Q: How does the starting minibinder sit on its target, ribonuclease Z from an Oscillospiraceae bacterium?

Target: MKMFICTDKNGGTAFADRRQSSDSAVRKKIFEITGGKPLYLNSYSAQQFEDKSGLIISEDFISNMHKGDFCFAENTCPDLSLFDELYIFNWNRNYPADKYFEPAPAFKRVKSEKFTGTSHDKITLTVYRREAK

Starting design: MMTKDEFIERVEKAGDSEEIKRLVKEFARGHGIEELKEAYADAFADMNIDPDFLRDSLEAFLRAVERQ

Computed backbone of the complex, before any changes:
Amino acid sequence: MKMFICTDKNGGTAFADRRQSSDSAVRKKIFEITGGKPLYLNSYSAQQFEDKSGLIISEDFISNMHKGDFCFAENTCPDLSLFDELYIFNWNRNYPADKYFEPAPAFKRVKSEKFTGTSHDKITLTVYRREAK
Amino acid sequence: MMTKDEFIERVEKAGDSEEIKRLVKEFARGHGIEELKEAYADAFADMNIDPDFLRDSLEAFLRAVERQ
Repeated sequence: MKMFICTDKNGGTAFADRRQSSDSAVRKKIFEITGGKPLYLNSYSAQQFEDKSGLIISEDFISNMHKGDFCFAENTCPDLSLFDELYIFNWNRNYPADKYFEPAPAFKRVKSEKFTGTSHDKITLTVYRREAK
Repeated sequence: MMTKDEFIERVEKAGDSEEIKRLVKEFARGHGIEELKEAYADAFADMNIDPDFLRDSLEAFLRAVERQ
């Protein structure tokens, strides 16, 4: 399975179960990468999408996913053992945080790109792949 | 005393959440609560931050100040 997640520079993801930030350029990039495949996410995350077509909204979305499916995680951190690719959007600054994310050691960086956000000057996308099956 | 502009700049450049908390504590010692709320919101202006996130994080940092 494949996961999108947003972090600050220090790996922070949330405070009090709320996302740190959001950006329409990140949402656009997600759909470019999914290429029309469904995106699994909870209702909290779905609220930021104006057009909900192509979303599969479930509070227990991990249990409904199959190999090759995409999810977007914000205020929850799923078990990384289920995932073979990670798409990490870095805000390139720090926010208040009480939850943190980092890729497990089995994940290796395979590419990185920077793009201009609508609410952030620069956002860094880094893609990781699990080396072991 | 730290000015509002200095607070905003230092929060923008903060290296982690603990530094943001320390800056809030420092600013709160020299300023009123309404000025702190305004400065805190301004430090995250144009970042598309949920107002509830800003309120809850600031309240949590201020509770830590009271315990010290």

A: All structures and binding outcomes here are computed by a model; none is measured. The binder lies across several target loops. Its I20, F44, M47 and I49 gather around target Y95, while S17, I20, F44, F53, S57 and F61 surround target P96. Helix 4 also covers target F15 and R18. The binder's loops add hydrogen bonds, from A14 and G15 to target N94, and from M47 and N48 to target S21 and S22.

Q: What happens with the binder loop swaps A14N and I49N?

A: They give a large predicted loss. I49 rests against target Y95, whereas polar N49 finds no lasting partner. The backbone hydrogen bonds from positions 14 and 15 to target N94 also disappear. Either swap could be responsible, and the starting design remains the current lead.

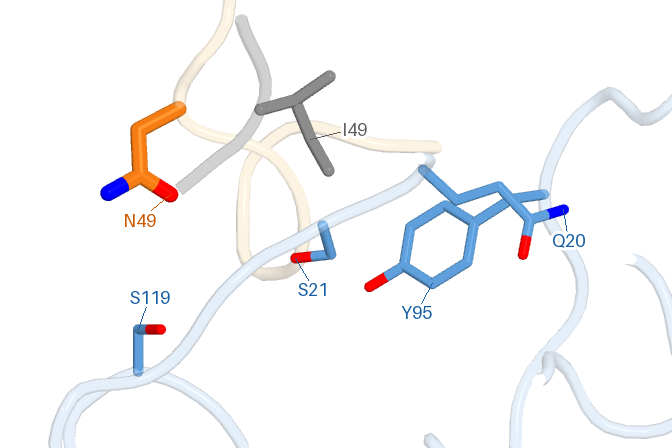
I49N near target Q20, S21, Y95 and S119, with the old side chain gray, the new one orange and target residues blue. Throughout, dashed lines are the polar contacts of just the one model drawn; a bond that most other predictions lack is treated as absent in the text.

Q: What about S17Y and I20S in helix 2?

A: This is expected to be a much weaker binder, with no reliable placement. Originally, S17 hydrogen-bonds to the backbone of target A97, and I20 meets target Y95 and P96. Tyrosine may crowd the first site while serine leaves the second underfilled.

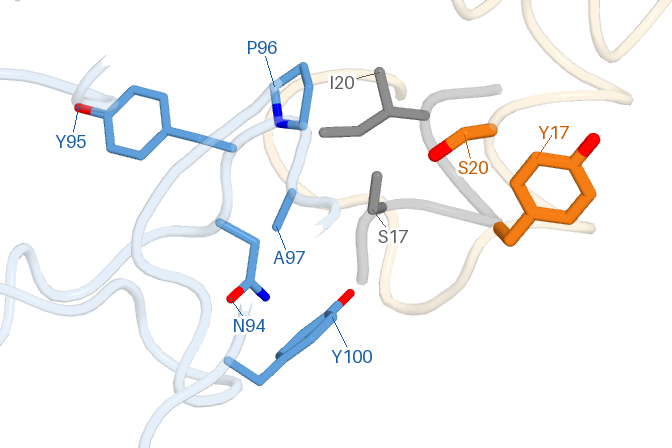
S17Y and I20S laid onto the earlier pose, near target Y95, P96 and A97.

Q: And A43M in helix 3, with N48P in the following loop?

A: A large loss is predicted, and the pose becomes uncertain. A43 only grazes target R93, but N48 hydrogen-bonds to target S22. Proline lacks that side-chain amide and restricts the backbone, which may disturb the loop.

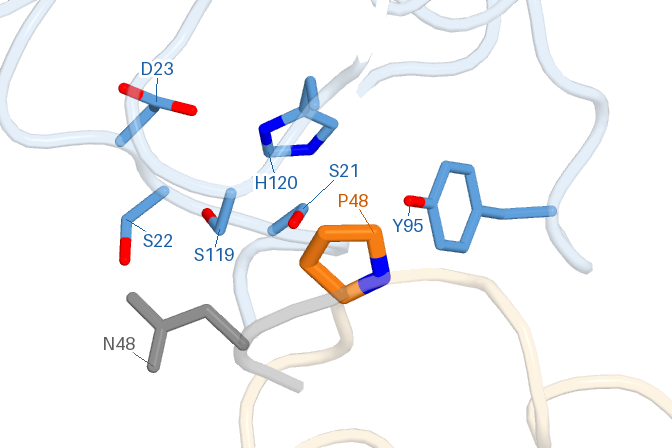
N48P beside target S21, S22 and D23.

Q: How does I49L with D56G fare?

A: It is expected to be a weaker binder. Residue 49 shifts from target Y95 to S21, and residue 56 in helix 4 gives up its salt bridge to target R18. Glycine's flexibility may also destabilize that helix.

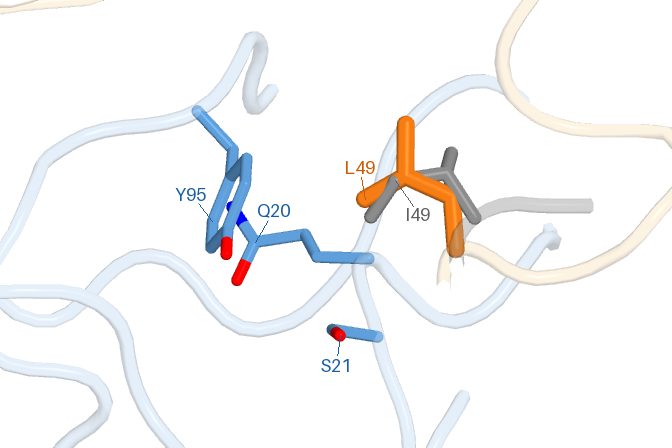
I49L among target Q20, S21 and Y95.

Q: What comes of D16S with D56A?

A: This step brings a predicted gain and becomes the current lead. Loop residue 16 only brushes target N10 and N94, before and after. A56 loses the salt bridge to target R18, but binder R55 also no longer sits near that like charge. Reduced repulsion and alanine's preference for helices may compensate, though neither swap is isolated.

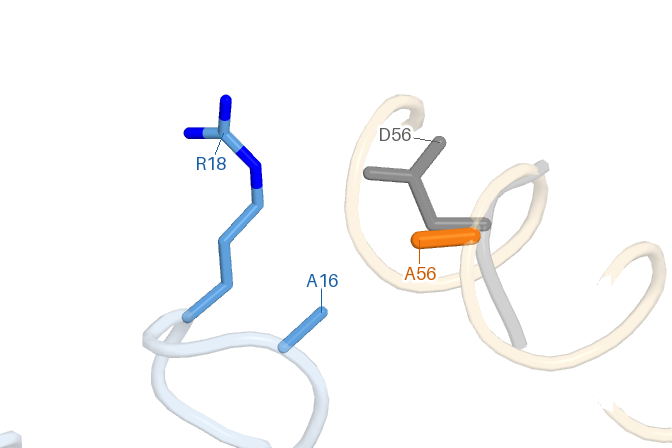
D56A next to target A16 and R18.

Q: On that design, what do the loop swaps D46G and M47E do?

A: The result is expected to be a stronger binder, and both carry forward. M47 lies against target Y95 and H120. E47 keeps the backbone hydrogen bond to target S21, while adding a salt bridge to target R93 and a hydrogen bond to target Y95. That polar pairing plausibly helps. Residue 46 still just skims target S119, although glycine might let the loop adjust.

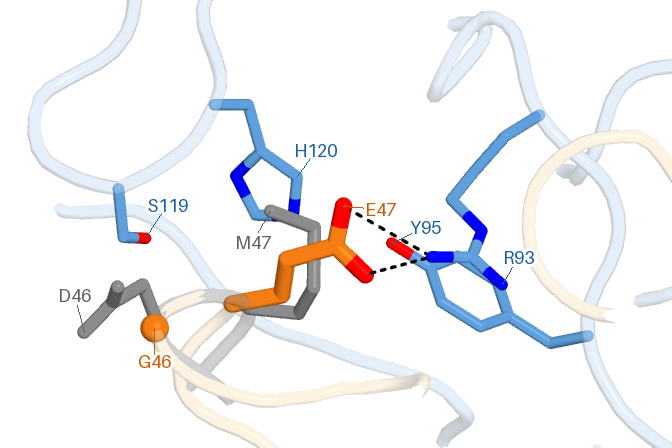
M47E and D46G with target R93, Y95, S119 and H120.

Q: What about E12R, I49V and V65K together?

A: They yield a predicted gain, making this the current lead. The smaller V49 stays against target Y95. Residue 12 in helix 1 still hardly reaches target R93, and residue 65 in helix 4 has no stable contact either way. Binder G15 gains a backbone hydrogen bond to target N10, while E47 loses its packing against target Y95. These contacts do not clearly explain the gain.

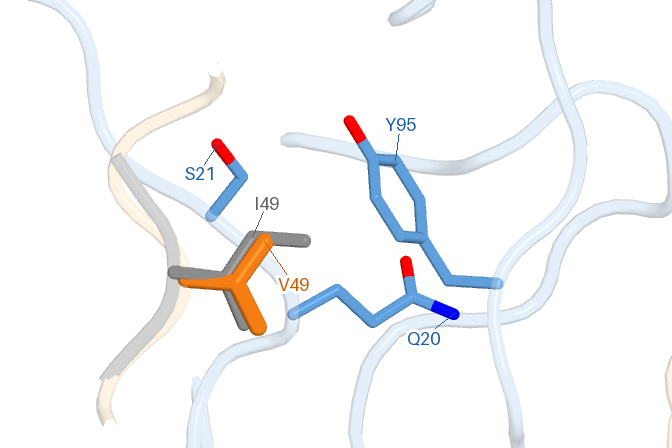
I49V alongside target Q20, S21 and Y95.

Q: How do Y40D and E47Q compare with that?

A: They bring a large predicted loss, without a trustworthy pose. Glutamine resembles glutamate but cannot form its salt bridge with target R93. Y40 in helix 3 scarcely meets target P96, so any harm from removing its ring may come through the binder's own fold.

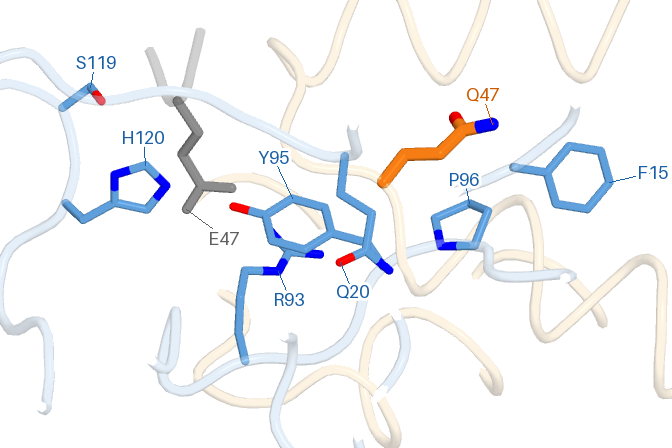
E47Q laid onto the earlier pose, near target R93, Y95 and H120.

Q: What follows from I20V and A56F?

A: A much weaker binder is expected. The shorter V20 keeps target P96 but loses Y95, and nearby binder S17 no longer nestles against target P96 and A97. F56 presses on target A16 and R18, which alanine only grazes, but that added contact apparently does not offset the loosening around helix 2.

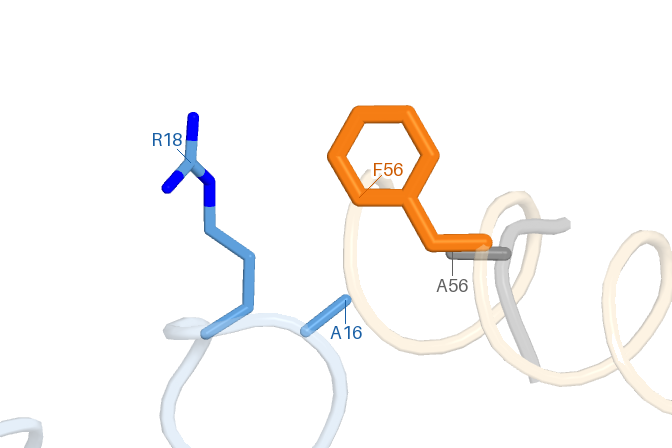
A56F beside target A16 and R18.

Q: And I20E with A56L, at the same positions?

A: That pair is a predicted loss. E20 trades packing on target Y95 for a hydrogen bond to target N94, while binder A14 and G15 lose their backbone bonds to that residue. L56 settles against target A16. Both steps suggest that isoleucine fits position 20 well, though each also changes position 56.

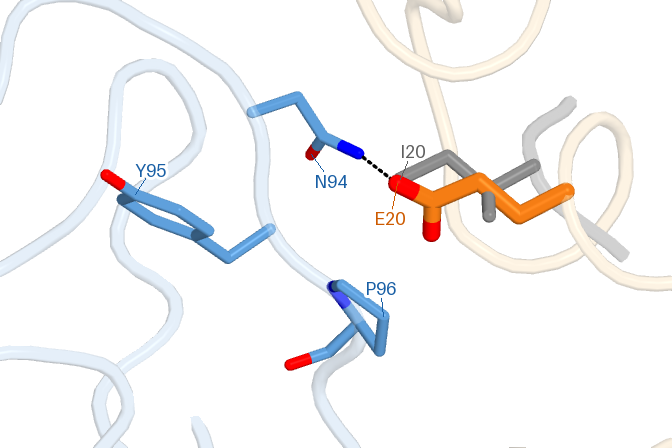
I20E with target N94, Y95 and P96.

Q: What do V11Y in helix 1 and E47A do?

A: The predicted loss is large. V11's backbone hydrogen bond to target R93 gives way to glancing contacts. A47 touches target Y95 and retains the backbone bond to target S21, but has no charge for target R93. Binder F44 loses that arginine too, suggesting that its surroundings loosen as a whole.

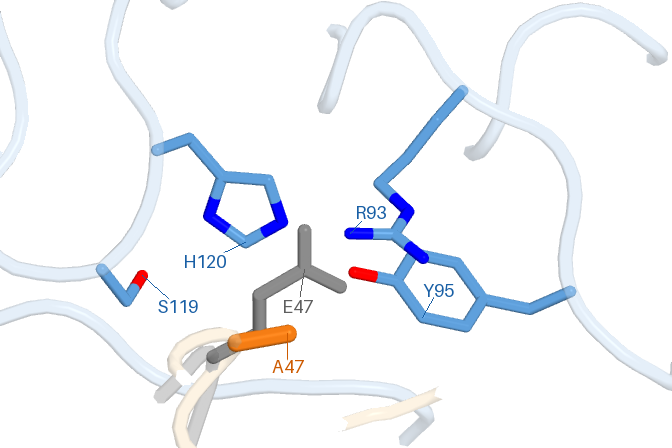
E47A near target R93, Y95, S119 and H120.

Q: How about S17W and N48Q?

A: This variant is expected to be a far weaker binder. W17 lies on target F15 and P96 without serine's hydrogen bond to target A97. Binder I20 and F61 both lose target P96, perhaps displaced by the bulky ring. The longer Q48 meets target S119 instead of bonding to the backbone of target S22.

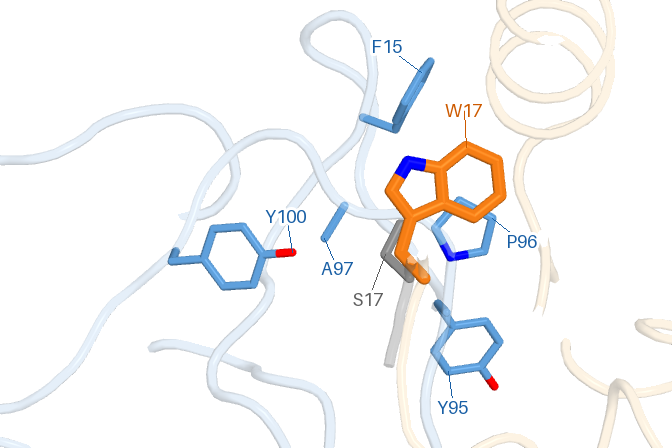
S17W among target F15, P96, A97 and Y100.

Q: What is the outcome of R12Q, S17E and A56M?

A: It is a large predicted loss. E17 still hydrogen-bonds to target A97 but leaves target P96, hinting that a close fit matters alongside the bond. Q12 loses a faint contact with target R93, and M56 leans on target A16. These modest changes do not fully explain the size of the loss.

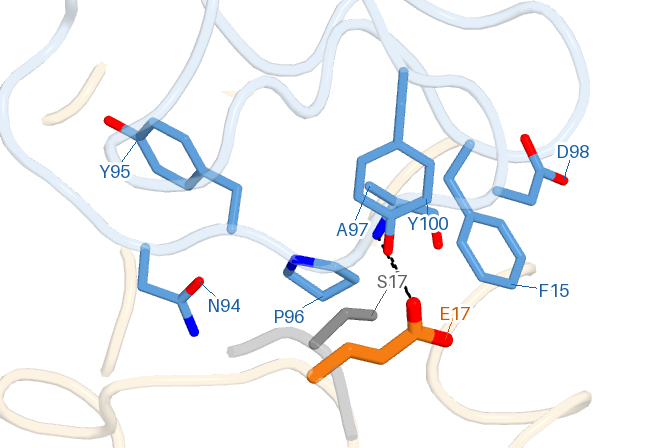
S17E near target P96, A97, D98 and Y100.

Q: And S17A, G46D and E47M?

A: A much weaker binder is predicted. A17 stays on target P96 but lacks a hydroxyl to bond with target A97. The other swaps restore the starting residues, removing the salt bridge to target R93. Binder D50 and D52 gain contacts with target R18, apparently too little to compensate.

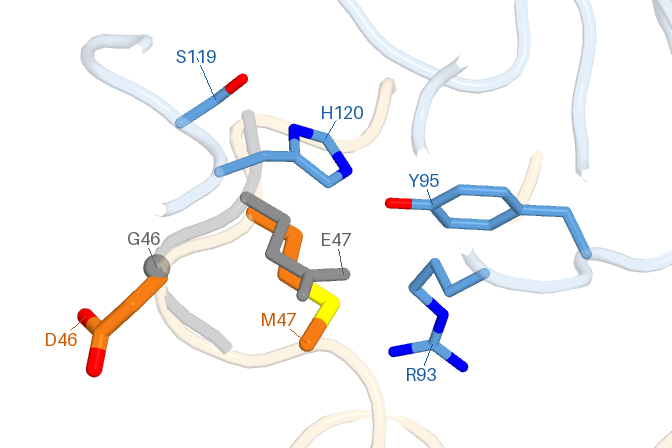
E47M and G46D beside target R93, Y95, S119 and H120.

Q: Where do Y40I and G46Y take the design?

A: To a large predicted loss, with no dependable pose. In the current lead, Y40 only brushes target P96 and G46 target S119, so direct contacts explain little. The aromatic ring may support the fold, or the loop may accommodate tyrosine poorly.

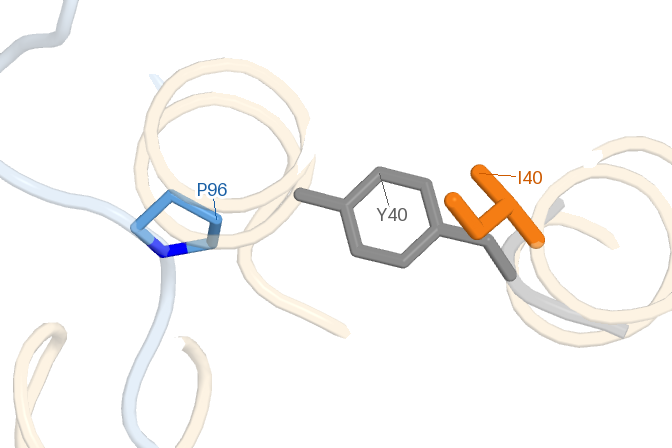
Y40I laid onto the earlier pose, beside target P96.

Q: What about S17P with E47L?

A: It is expected to be a much weaker binder. P17 loses the hydrogen bond to target A97 and makes only light contacts. L47 lies against target R93, Y95 and H120, but cannot reproduce glutamate's polar bonds. The backbone bonds from binder V11 and A43 to target R93 also vanish.

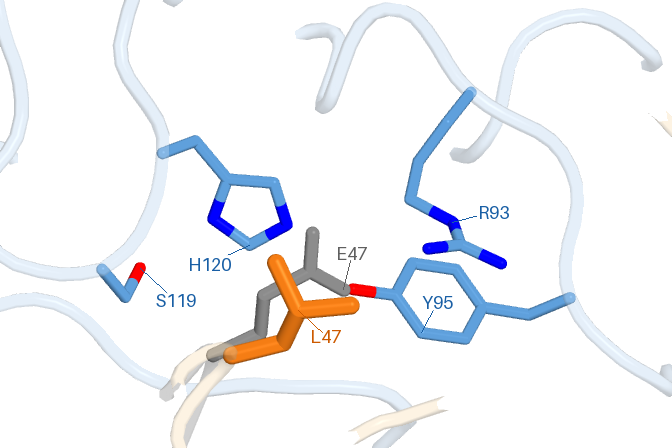
E47L with target R93, Y95, S119 and H120.

Q: How do A43Q, N48D and A60L fare?

A: The prediction is a large loss, and the placement is unresolved. In the current lead, A43's backbone bonds to target R93, N48 bonds to target S22's backbone, and A60 in helix 4 sits on target F15. Larger residues may crowd the alanine sites, and aspartate lacks asparagine's side-chain hydrogen-bond donor.

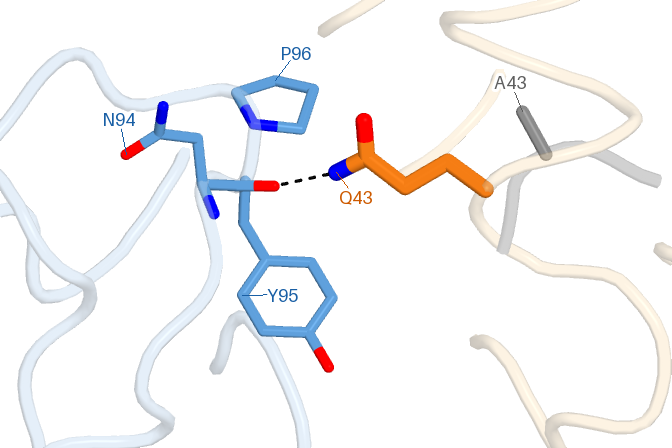
A43Q near target N94, Y95 and P96.

Q: What happens with E47D and F61P?

A: This is expected to be a weaker binder. Although shorter, D47 keeps the salt bridge to target R93 and the hydrogen bond to target Y95. P61 loses phenylalanine's contacts with target F15 and P96 and may distort helix 4. That makes proline the likelier cause, though the swaps are not separated.

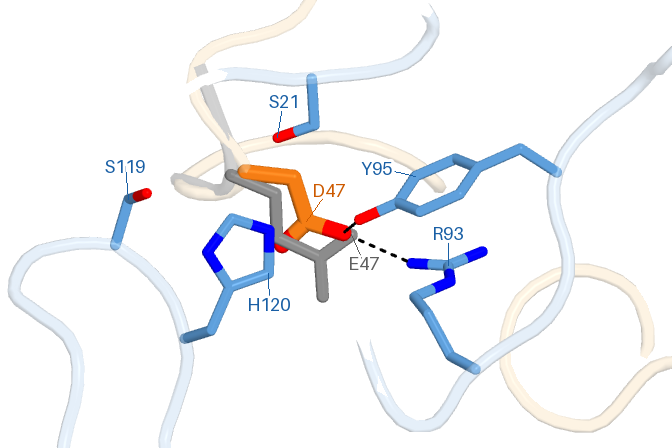
E47D beside target S21, R93 and Y95.

Q: And Y40R, E47K and F53V?

A: They produce a large predicted loss and no convincing pose. K47 would put a positive charge beside target R93. Valine is probably too small to replace F53, which reaches from helix 4 across target F15, R18, R19, Q20 and P96. The charged R40 may contribute as well.

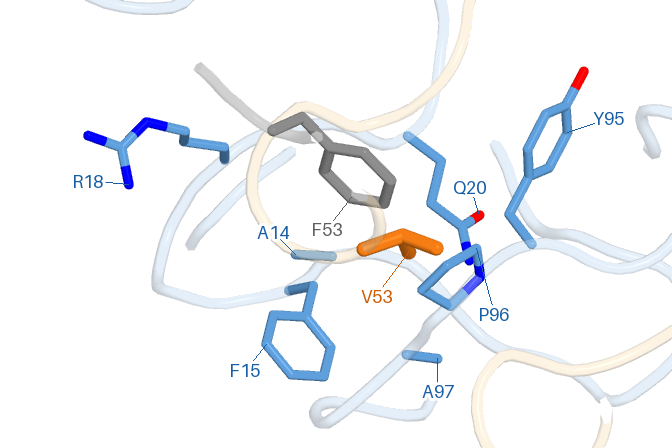
F53V laid onto the earlier pose, among target F15, R18, Q20 and P96.

Q: Which design comes out best overall?

A: The one from step seven, carrying E12R, D16S, D46G, M47E, I49V, D56A and V65K. It is expected to be a much stronger binder than the start, and its interface is predicted with confidence.

Final design: MMTKDEFIERVRKAGSSEEIKRLVKEFARGHGIEELKEAYADAFAGENVDPDFLRASLEAFLRAKERQ

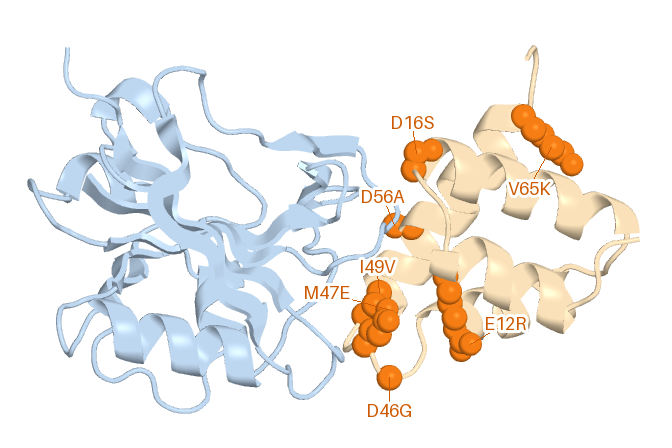
The whole final complex, with the target pale blue, the binder pale orange and side chains that differ from the start as orange spheres.

Q: What does this target want from a binder?

A: The predictions favor closely fitted, mostly hydrophobic cover over target F15, Y95 and P96. The binder supplies aromatic rings at 44, 53 and 61, isoleucine at 20, a compact branched residue such as valine at 49, and small residues at 57 and 60.

Around that patch, they favor an acidic residue at binder position 47, glutamate in the best design, to engage target R93 and Y95. Serine at 17 and asparagine at 48 reach the backbone of target A97 and S22, respectively. The best design also holds backbone hydrogen bonds from V11 and A43 to target R93, and from A14 and G15 to target N94. Alanine suffices at binder position 56, and a salt bridge to target R18 appears dispensable, since several predicted losses gain one.

In the binder, the predictions argue against bulk at 17, 43 or 56, losing the negative charge at 47, replacing Y40, and proline at 17, 48 or 61. Because every step combines swaps, these preferences are inferences from the overall pattern.